# Exploring a nanobody's interface with ribonuclease VapC

The target is ribonuclease VapC from Thermodesulfobacteriota.

Target sequence: MNVLIDTSAWIDFFRNTDGAAGDLVADLIRLDRAYLTGPVMAELLHGVRSKREATQLHSVFATIPVLEISQKDWIATGNTLHTLRKKGLTIPLTDVLIASVAIANNMPILTLDKHFRHLSAECIQIP

Starting nanobody, numbered sequentially rather than by an antibody scheme: QVQLQESGGGLVQAGGSLRLSCAASGNLARIKLIGWYRQAPGKEREFVAAILLESIGIYADSVKGRFTISRDNAKNTVYLQMNSLKPEDTAVYYCASGLGTYWGQGTQVTVSS

Predicted complex (target, then binder):
């Protein structure tokens, strides 16, 4: 089963040698089932502490397949944000977009971010 | 904490080869990304090569086809095989883990023409 890996799980993979989410990321990479998307790459690059870290991320991005974002994904994101606002929920556009891409591709998301509890994408259980 | 120590540098003629070693003091198998960087005098530190997990090698364009990264988790060591060396490869070479969480002290490589 192919899995879209959210930013929080990638951070666990890179920075926490004993992280359960990061260990799942490693297993998914070994199975050729780990996927990226543009918002995740942008968030990771935004959070780097140096040019060297950015260079390492670029090198990893070159090895992991990336899901493209369609016009339909953007529209679904806008509609979902509108619905969430009506419920009084403030969730970052990027999290909603990640969820929209996952749904469009029939992929669950691996994430540590609790915002995804409010979104309709399936989330992988972390042991 | 993981400590990293580079070795294998030296003086070599252009066209020659060297193998750099990066010995880890901790459990290398738990480190998911480890790589090599280099810094020439007066320049910023630049990426050379990395190994993702056990076997996925990633290379800067300037070294592709000439350098090979590998790891031996049983020996807690990462290797950089450098072939067809050029004077432009002259630098201090550093190994680093993760997104730069741990660094070695560096080993000098000098390639003479």
């Amino acid at each position: 089963m192919n899995v879209l890996i959210d930013t929080s799980a990638w951070i666990d993979f890179f920075r926490n040698t004993d992280g359960a989410a990061g260990d799942l990321v490693a297993d998914l990479i070994r199975l050729d089932r780990a996927y990226l998307t543009g918002p995740v790459m942008a968030e990771l690059l935004h959070g780097v502490r140096s040019k060297r870290e950015a260079t390492q991320l670029h090198s990893v991005f070159a090895t992991i397949p990336v899901l493209e974002i369609s016009q339909k994904d953007w529209i679904a994101t806008g509609n979902t944000l509108h619905t969430l606002r009506k419920k009084g929920l403030t969730i970052p556009l990027t999290d909603v977009l990640i969820a929209s891409v996952a749904i469009a591709n029939n992929m669950p998301i691996l994430t540590l971010d609790k915002h995804f509890r409010h979104l309709s994408a399936e989330c992988i259980q972390i042991p | 904490q993981v400590q990293l120590q580079e070795s294998g540098g030296g003086l070599v003629q252009a066209g020659g080869s060297l193998r750099l070693s990066c010995a880890a003091s901790g459990n290398l198998a738990r480190i998911k990304l480890i790589g090599w960087y280099r810094q020439a005098p007066g320049k910023e530190r630049e990426f050379v090569a990395a190994i993702l997990l056990e076997s996925i090698g990633i290379y800067a364009d300037s070294v592709k086809g000439r350098f090979t990264i590998s790891r031996d988790n049983a020996k807690n060591t990462v290797y950089l095989q450098m072939n067809s060396l050029k004077p432009e490869d002259t630098a201090v070479y550093y190994c680093a883990s993760g997104l730069g969480t741990y660094w070695g002290q560096g080993t000098q490589v000098t390639v003479s023409s």

All structures and effects on binding described here are computed predictions, not laboratory measurements.

## 1. Position 56

How does phenylalanine in place of the binder's Ile56 fare against the starting design, our first baseline? It is predicted to fare worse. In the CDR2 loop, Ile56 rests against target Thr63, whereas phenylalanine finds no steady partner. Binder Ile58 also loses Thr63, suggesting that the ring fits poorly here.

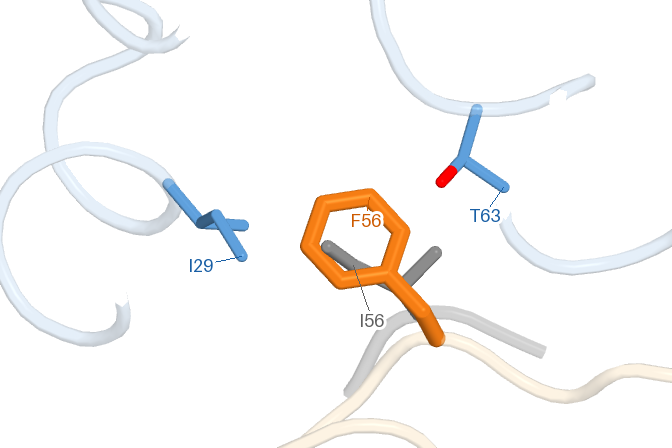
Phenylalanine (orange) in place of Ile56 (gray), with target Ile29 and Thr63 (blue). In every panel, a dashed line is a polar contact in that particular model; the text follows the consensus of the predictions, so the two can differ.

## 2. Positions 52 and 99

Is isoleucine in place of Leu52, with tyrosine in place of Leu99, affinity-enhancing, affinity-reducing or neutral? The prediction is affinity-reducing. Residue 52, in CDR2, shifts from target Phe13 to Val60. In CDR3, tyrosine keeps target Phe14 and Glu53 but trades Gln56 and Leu57 for Arg15. Binder Leu33 also loses its hydrophobic partners.

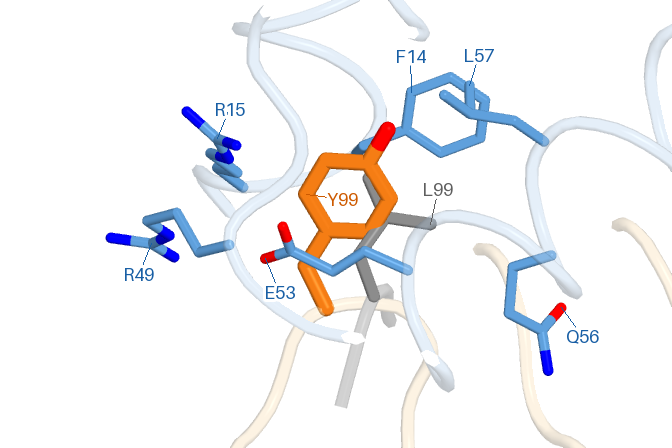
Tyrosine in place of Leu99, with target Phe14, Arg15 and Glu53.

## 3. Positions 56 and 99

With asparagine in place of Ile56 and tryptophan in place of Leu99, does the binder attach better? No, it is predicted to attach far less well. Polar asparagine loses target Thr63. Tryptophan reaches target Arg15 and Val48 but gives up Gln56, while binder Leu33 leaves target Val60. Either swap could be responsible.

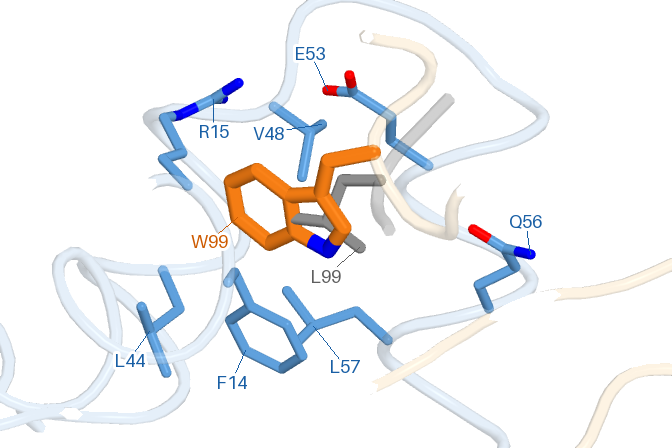
Tryptophan in place of Leu99, with target Phe14, Arg15 and Val48.

## 4. Positions 52 and 99

How does asparagine in place of Leu52, with methionine in place of Leu99, fare? It fares far worse in the prediction, which yields no reliable bound arrangement. A polar amide may suit target Phe13 less well than leucine does, but its effect cannot be separated from methionine's.

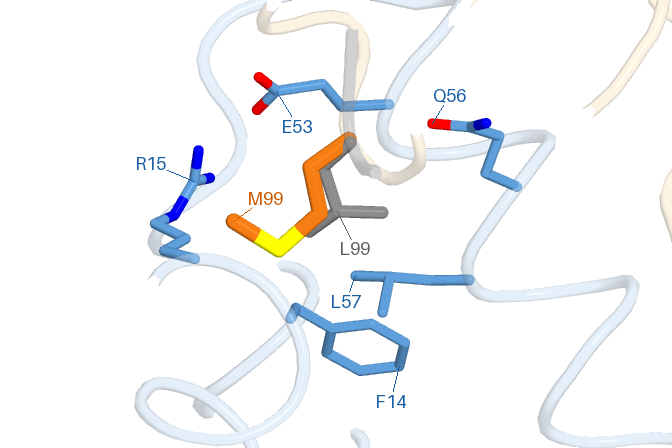
Methionine in place of Leu99, overlaid on the baseline pose, with target Phe14 and Leu57.

## 5. Position 99

How would you classify lysine in place of Leu99? It is strongly affinity-reducing in the model, and its placement is uncertain. Leucine lies against target Phe14, Glu53, Gln56 and Leu57. Despite the nearby glutamate, a charge is probably costly beside the two hydrophobic residues.

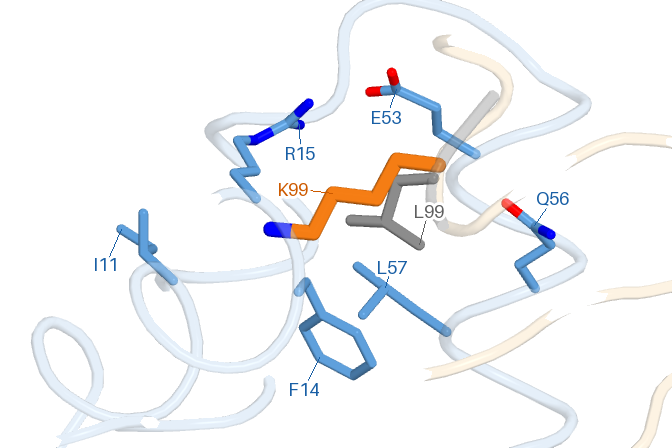
Lysine in place of Leu99, overlaid on the baseline pose, with target Phe14, Glu53 and Leu57.

## 6. Positions 53 and 100

Does methionine in place of Leu53, with glutamate in place of Gly100, improve attachment? No, predicted attachment is weaker. In CDR2, methionine keeps leucine's target partners: Phe13, Ala26, Ile29 and Arg30. In CDR3, Glu100 adds a backbone hydrogen bond with target Arg52, which glycine only grazes. However, binder Lys32 loses its bond to the backbone of target Thr17. These contacts do not clearly explain the decline.

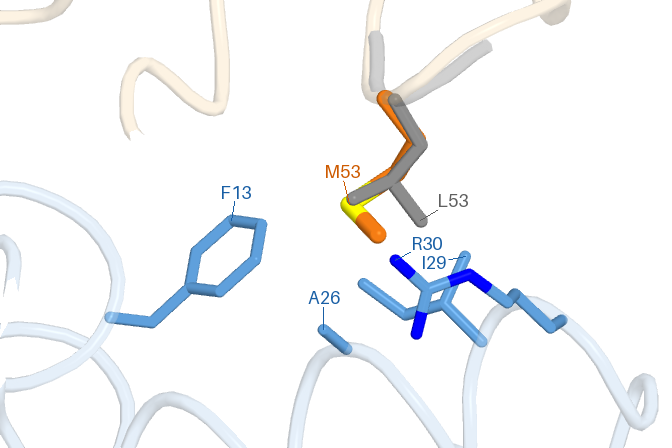
Methionine in place of Leu53, with target Phe13, Ala26, Ile29 and Arg30.

## 7. Position 33

How does arginine in place of Leu33 compare with the baseline? It is expected to fare far worse, and no dependable complex emerges. Leu33, in CDR1, nestles against target Phe14, Gln56 and Val60, a largely hydrophobic patch that probably resists a long, charged side chain.

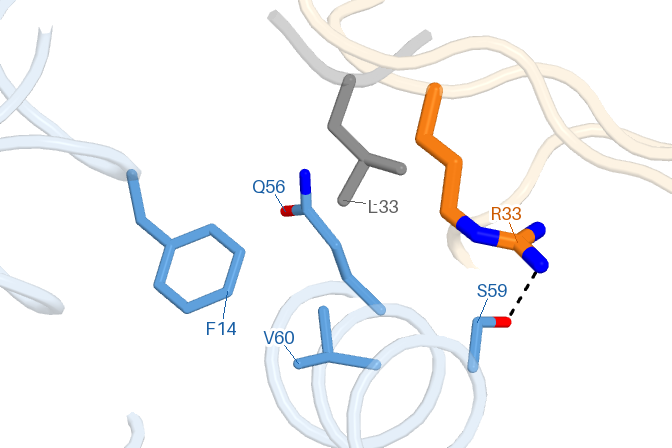
Arginine in place of Leu33, with target Phe14, Gln56 and Val60.

## 8. Positions 53 and 99

Does lysine in place of Leu53, with valine in place of Leu99, enhance affinity, reduce it or neither? It sharply reduces predicted affinity, leaving the new contacts unknown. Lysine may bring charge against target Phe13 and Ile29, while valine shortens the side chain facing target Phe14. Neither effect is isolated.

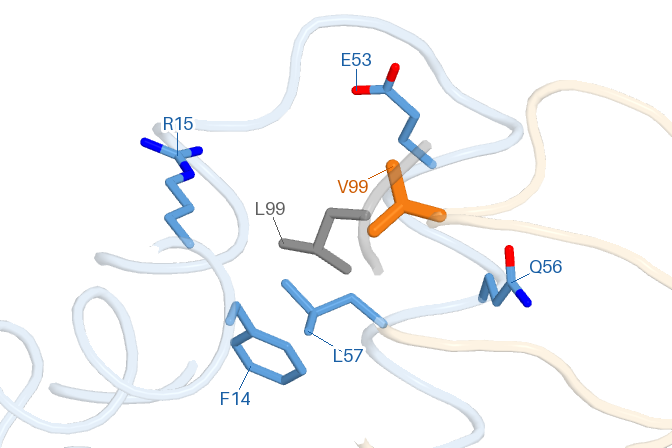
Valine in place of Leu99, with target Phe14, Gln56 and Leu57.

## 9. Positions 33 and 100

With glycine in place of Leu33 and leucine in place of Gly100, does the binder hold on better? No, its modelled hold is far weaker, with no trustworthy pose. Glycine removes the side chain that meets target Phe14, Gln56 and Val60, while leucine may restrict CDR3 near target Arg52.

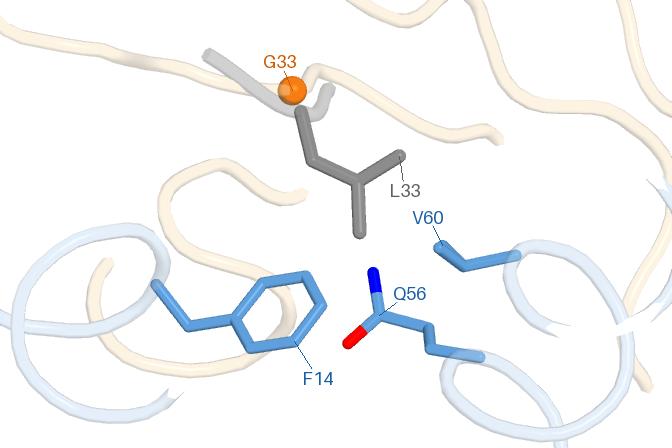
Glycine in place of Leu33, overlaid on the baseline pose, with target Phe14, Gln56 and Val60.

## 10. Positions 30 and 98

How does asparagine in place of the binder's Arg30, with serine in place of Gly98, fare? It is predicted to fare far worse and cannot be placed reliably. In CDR1, Arg30 bonds to the backbone of target Thr17 and forms salt bridges with Asp18 and Asp23, bridges that neutral asparagine cannot make. Serine might also disturb the CDR3 backbone bond between Gly98 and target Gln56.

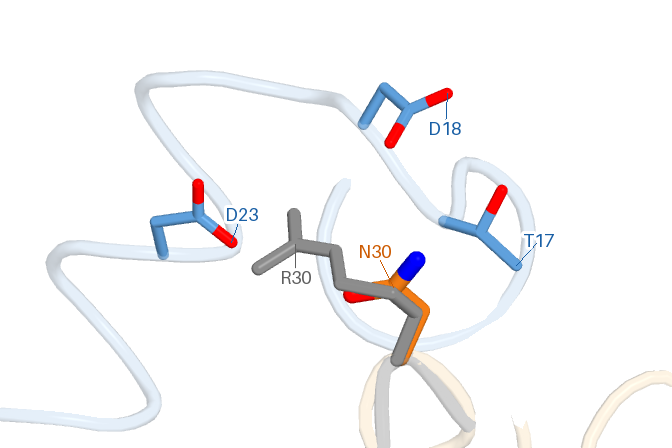
Asparagine in place of binder Arg30, overlaid on the baseline pose, with target Thr17, Asp18 and Asp23.

## 11. Positions 99 and 100

How would you classify isoleucine in place of Leu99 with glutamate in place of Gly100? The pair is predicted to be roughly neutral, so the starting design remains the baseline. Isoleucine only brushes target Phe14 and Thr17, and glutamate scarcely meets Arg52. Binder Ala96 gains contact with target Arg52, but both salt bridges to target Asp23 disappear. The contacts leave unclear why these losses are tolerated.

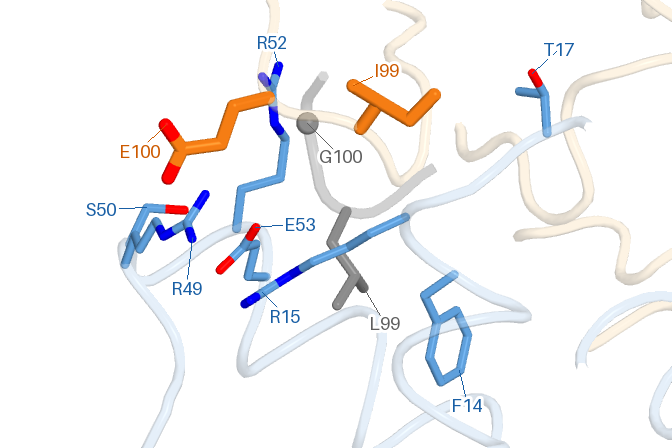
Isoleucine and glutamate in place of Leu99 and Gly100, with target Phe14, Thr17 and Arg52.

## 12. Positions 98 and 102

With tyrosine in place of Gly98 and arginine in place of Tyr102, does the binder attach better? Yes, it is predicted to attach better, and this candidate becomes the baseline. Tyr98 keeps the backbone bond with target Gln56 and lays a ring against Phe14, Glu53, Gln56 and Leu57. Further along CDR3, Arg102 makes a backbone hydrogen bond with target Arg52, where tyrosine has no steady partner.

Binder Ala96 also meets target Arg52. Together these gains seem to outweigh the lost salt bridges to target Asp23 and binder Lys32's lost bond to target Thr17, though neither swap can take sole credit.

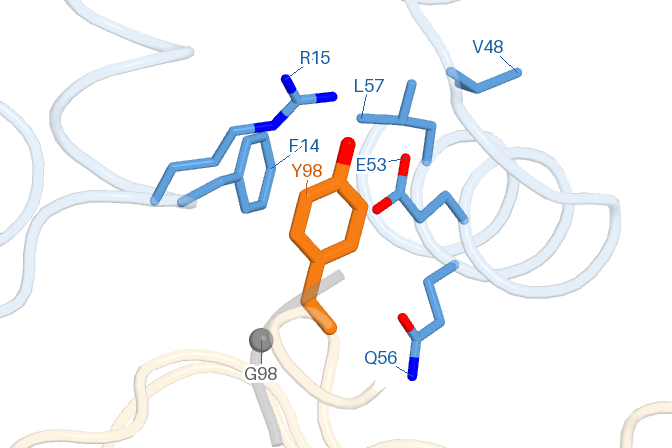
Tyrosine in place of Gly98, with target Phe14, Glu53, Gln56 and Leu57.

## 13. Positions 30 and 52

How does proline in place of binder Arg30, with serine in place of Leu52, fare against this new baseline? It fares far worse in the model, with no convincing bound structure. Proline cannot keep the salt bridge to target Asp18 and may distort CDR1. Small, polar serine is unlikely to cover target Phe13 and Val60 as leucine now does.

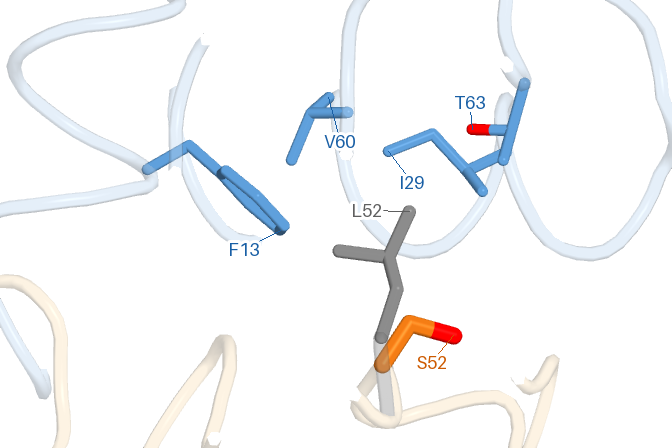
Serine in place of Leu52, overlaid on the baseline pose, with target Phe13 and Val60.

## 14. Position 58

Is threonine in place of Ile58 affinity-enhancing, affinity-reducing or neutral? It is computed to be affinity-enhancing and joins the baseline. In CDR2, isoleucine touches target Ser59 and Thr63. Threonine gives up Thr63 but stays against Ser59 and hydrogen-bonds to its backbone, so a hydroxyl appears to suit this polar spot. Binder Ser97 also gains a backbone bond with target Arg52.

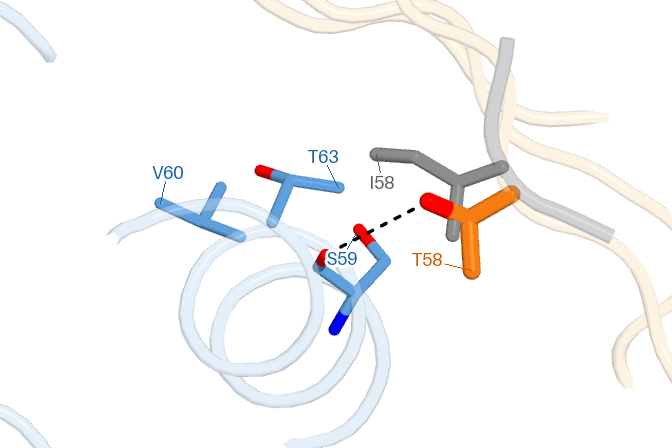
Threonine in place of Ile58, with target Ser59, Val60 and Thr63.

## 15. Positions 30 and 56

Does serine in place of binder Arg30, with valine in place of Ile56, improve attachment? No, this candidate is expected to attach less well. Serine loses the salt bridge to target Asp18 and only skims Thr17, while valine hardly reaches Thr63. Both may be too short. Binder Thr58 also loses its hydrogen bond to target Ser59.

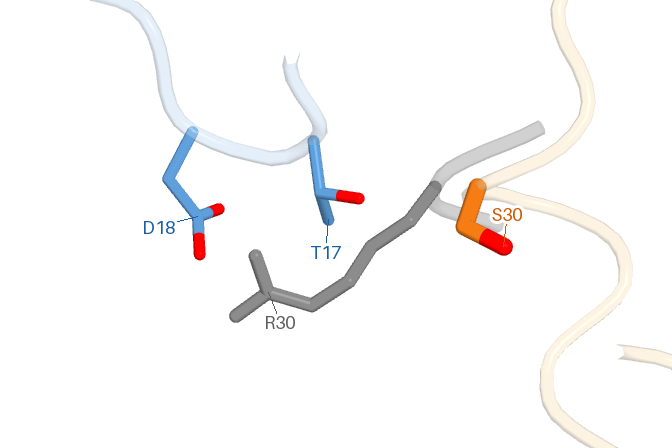
Serine in place of binder Arg30, with target Thr17 and Asp18.

## 16. Positions 98 and 101

How does phenylalanine in place of Tyr98, with aspartate in place of Thr101, fare? It is predicted to fare better, and both CDR3 swaps are kept. Phenylalanine rests on the same target residues as tyrosine, suggesting that the hydroxyl is dispensable. Residue 98 loses its backbone bond with target Gln56, but binder Ser97 gains one, and Leu99 gains another with target Arg52.

Like threonine, aspartate only grazes target Arg52, and it also brushes Ser50. Its charge may complement the arginine, but no salt bridge appears, and the swaps' contributions cannot be separated.

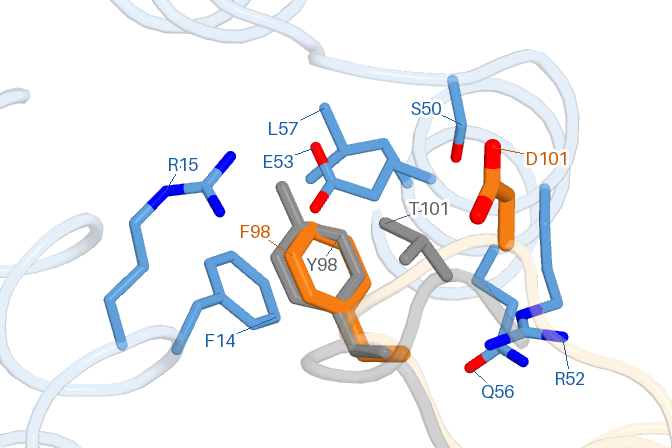
Phenylalanine and aspartate in place of Tyr98 and Thr101, with target Phe14, Ser50, Arg52 and Gln56.

## The resulting design

The best design overall carries Thr58, Phe98, Asp101 and Arg102, and is predicted to bind far better than the starting nanobody.

Final sequence: QVQLQESGGGLVQAGGSLRLSCAASGNLARIKLIGWYRQAPGKEREFVAAILLESIGTYADSVKGRFTISRDNAKNTVYLQMNSLKPEDTAVYYCASFLGDRWGQGTQVTVSS

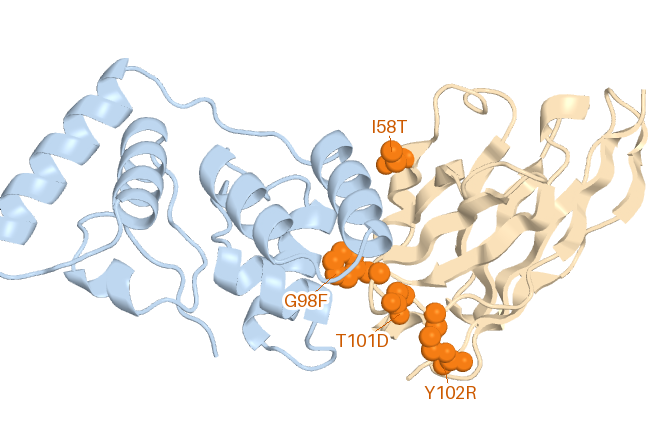
The final complex, with the target pale blue, the binder pale orange and the changed side chains as orange spheres.

## What this target wants from a binder

The predictions favor hydrophobic cover for the target's helices. Binder Leu52 and Leu53 meet target Phe13 and Ile29, Leu33 meets target Gln56 and Val60, and Ile56 meets target Thr63. An aromatic ring at binder position 98 covers target Phe14 and Leu57, although it only ever arrives alongside another swap.

Around this core, they favor well-placed polar contacts: binder Thr58 bonding to target Ser59, Lys32 to the backbone of target Phe13 and Asn16, and Glu54 pairing with target Arg30. CDR3 makes backbone hydrogen bonds with target Arg52 and Gln56. Framework aromatics contribute too, with Tyr37 and Trp103 against target Arg52, and Phe47 against target Thr55 and Ser59.

Single swaps argue against positive charge at binder positions 33 and 99, and against phenylalanine at 56. Paired swaps suggest, less firmly, avoiding polar residues at 52, 53 and 56, glycine at 33 and large rings at 99. Every candidate that replaces binder Arg30 is also predicted to bind less well, though each carries a second swap and that arginine is not among the final contacts.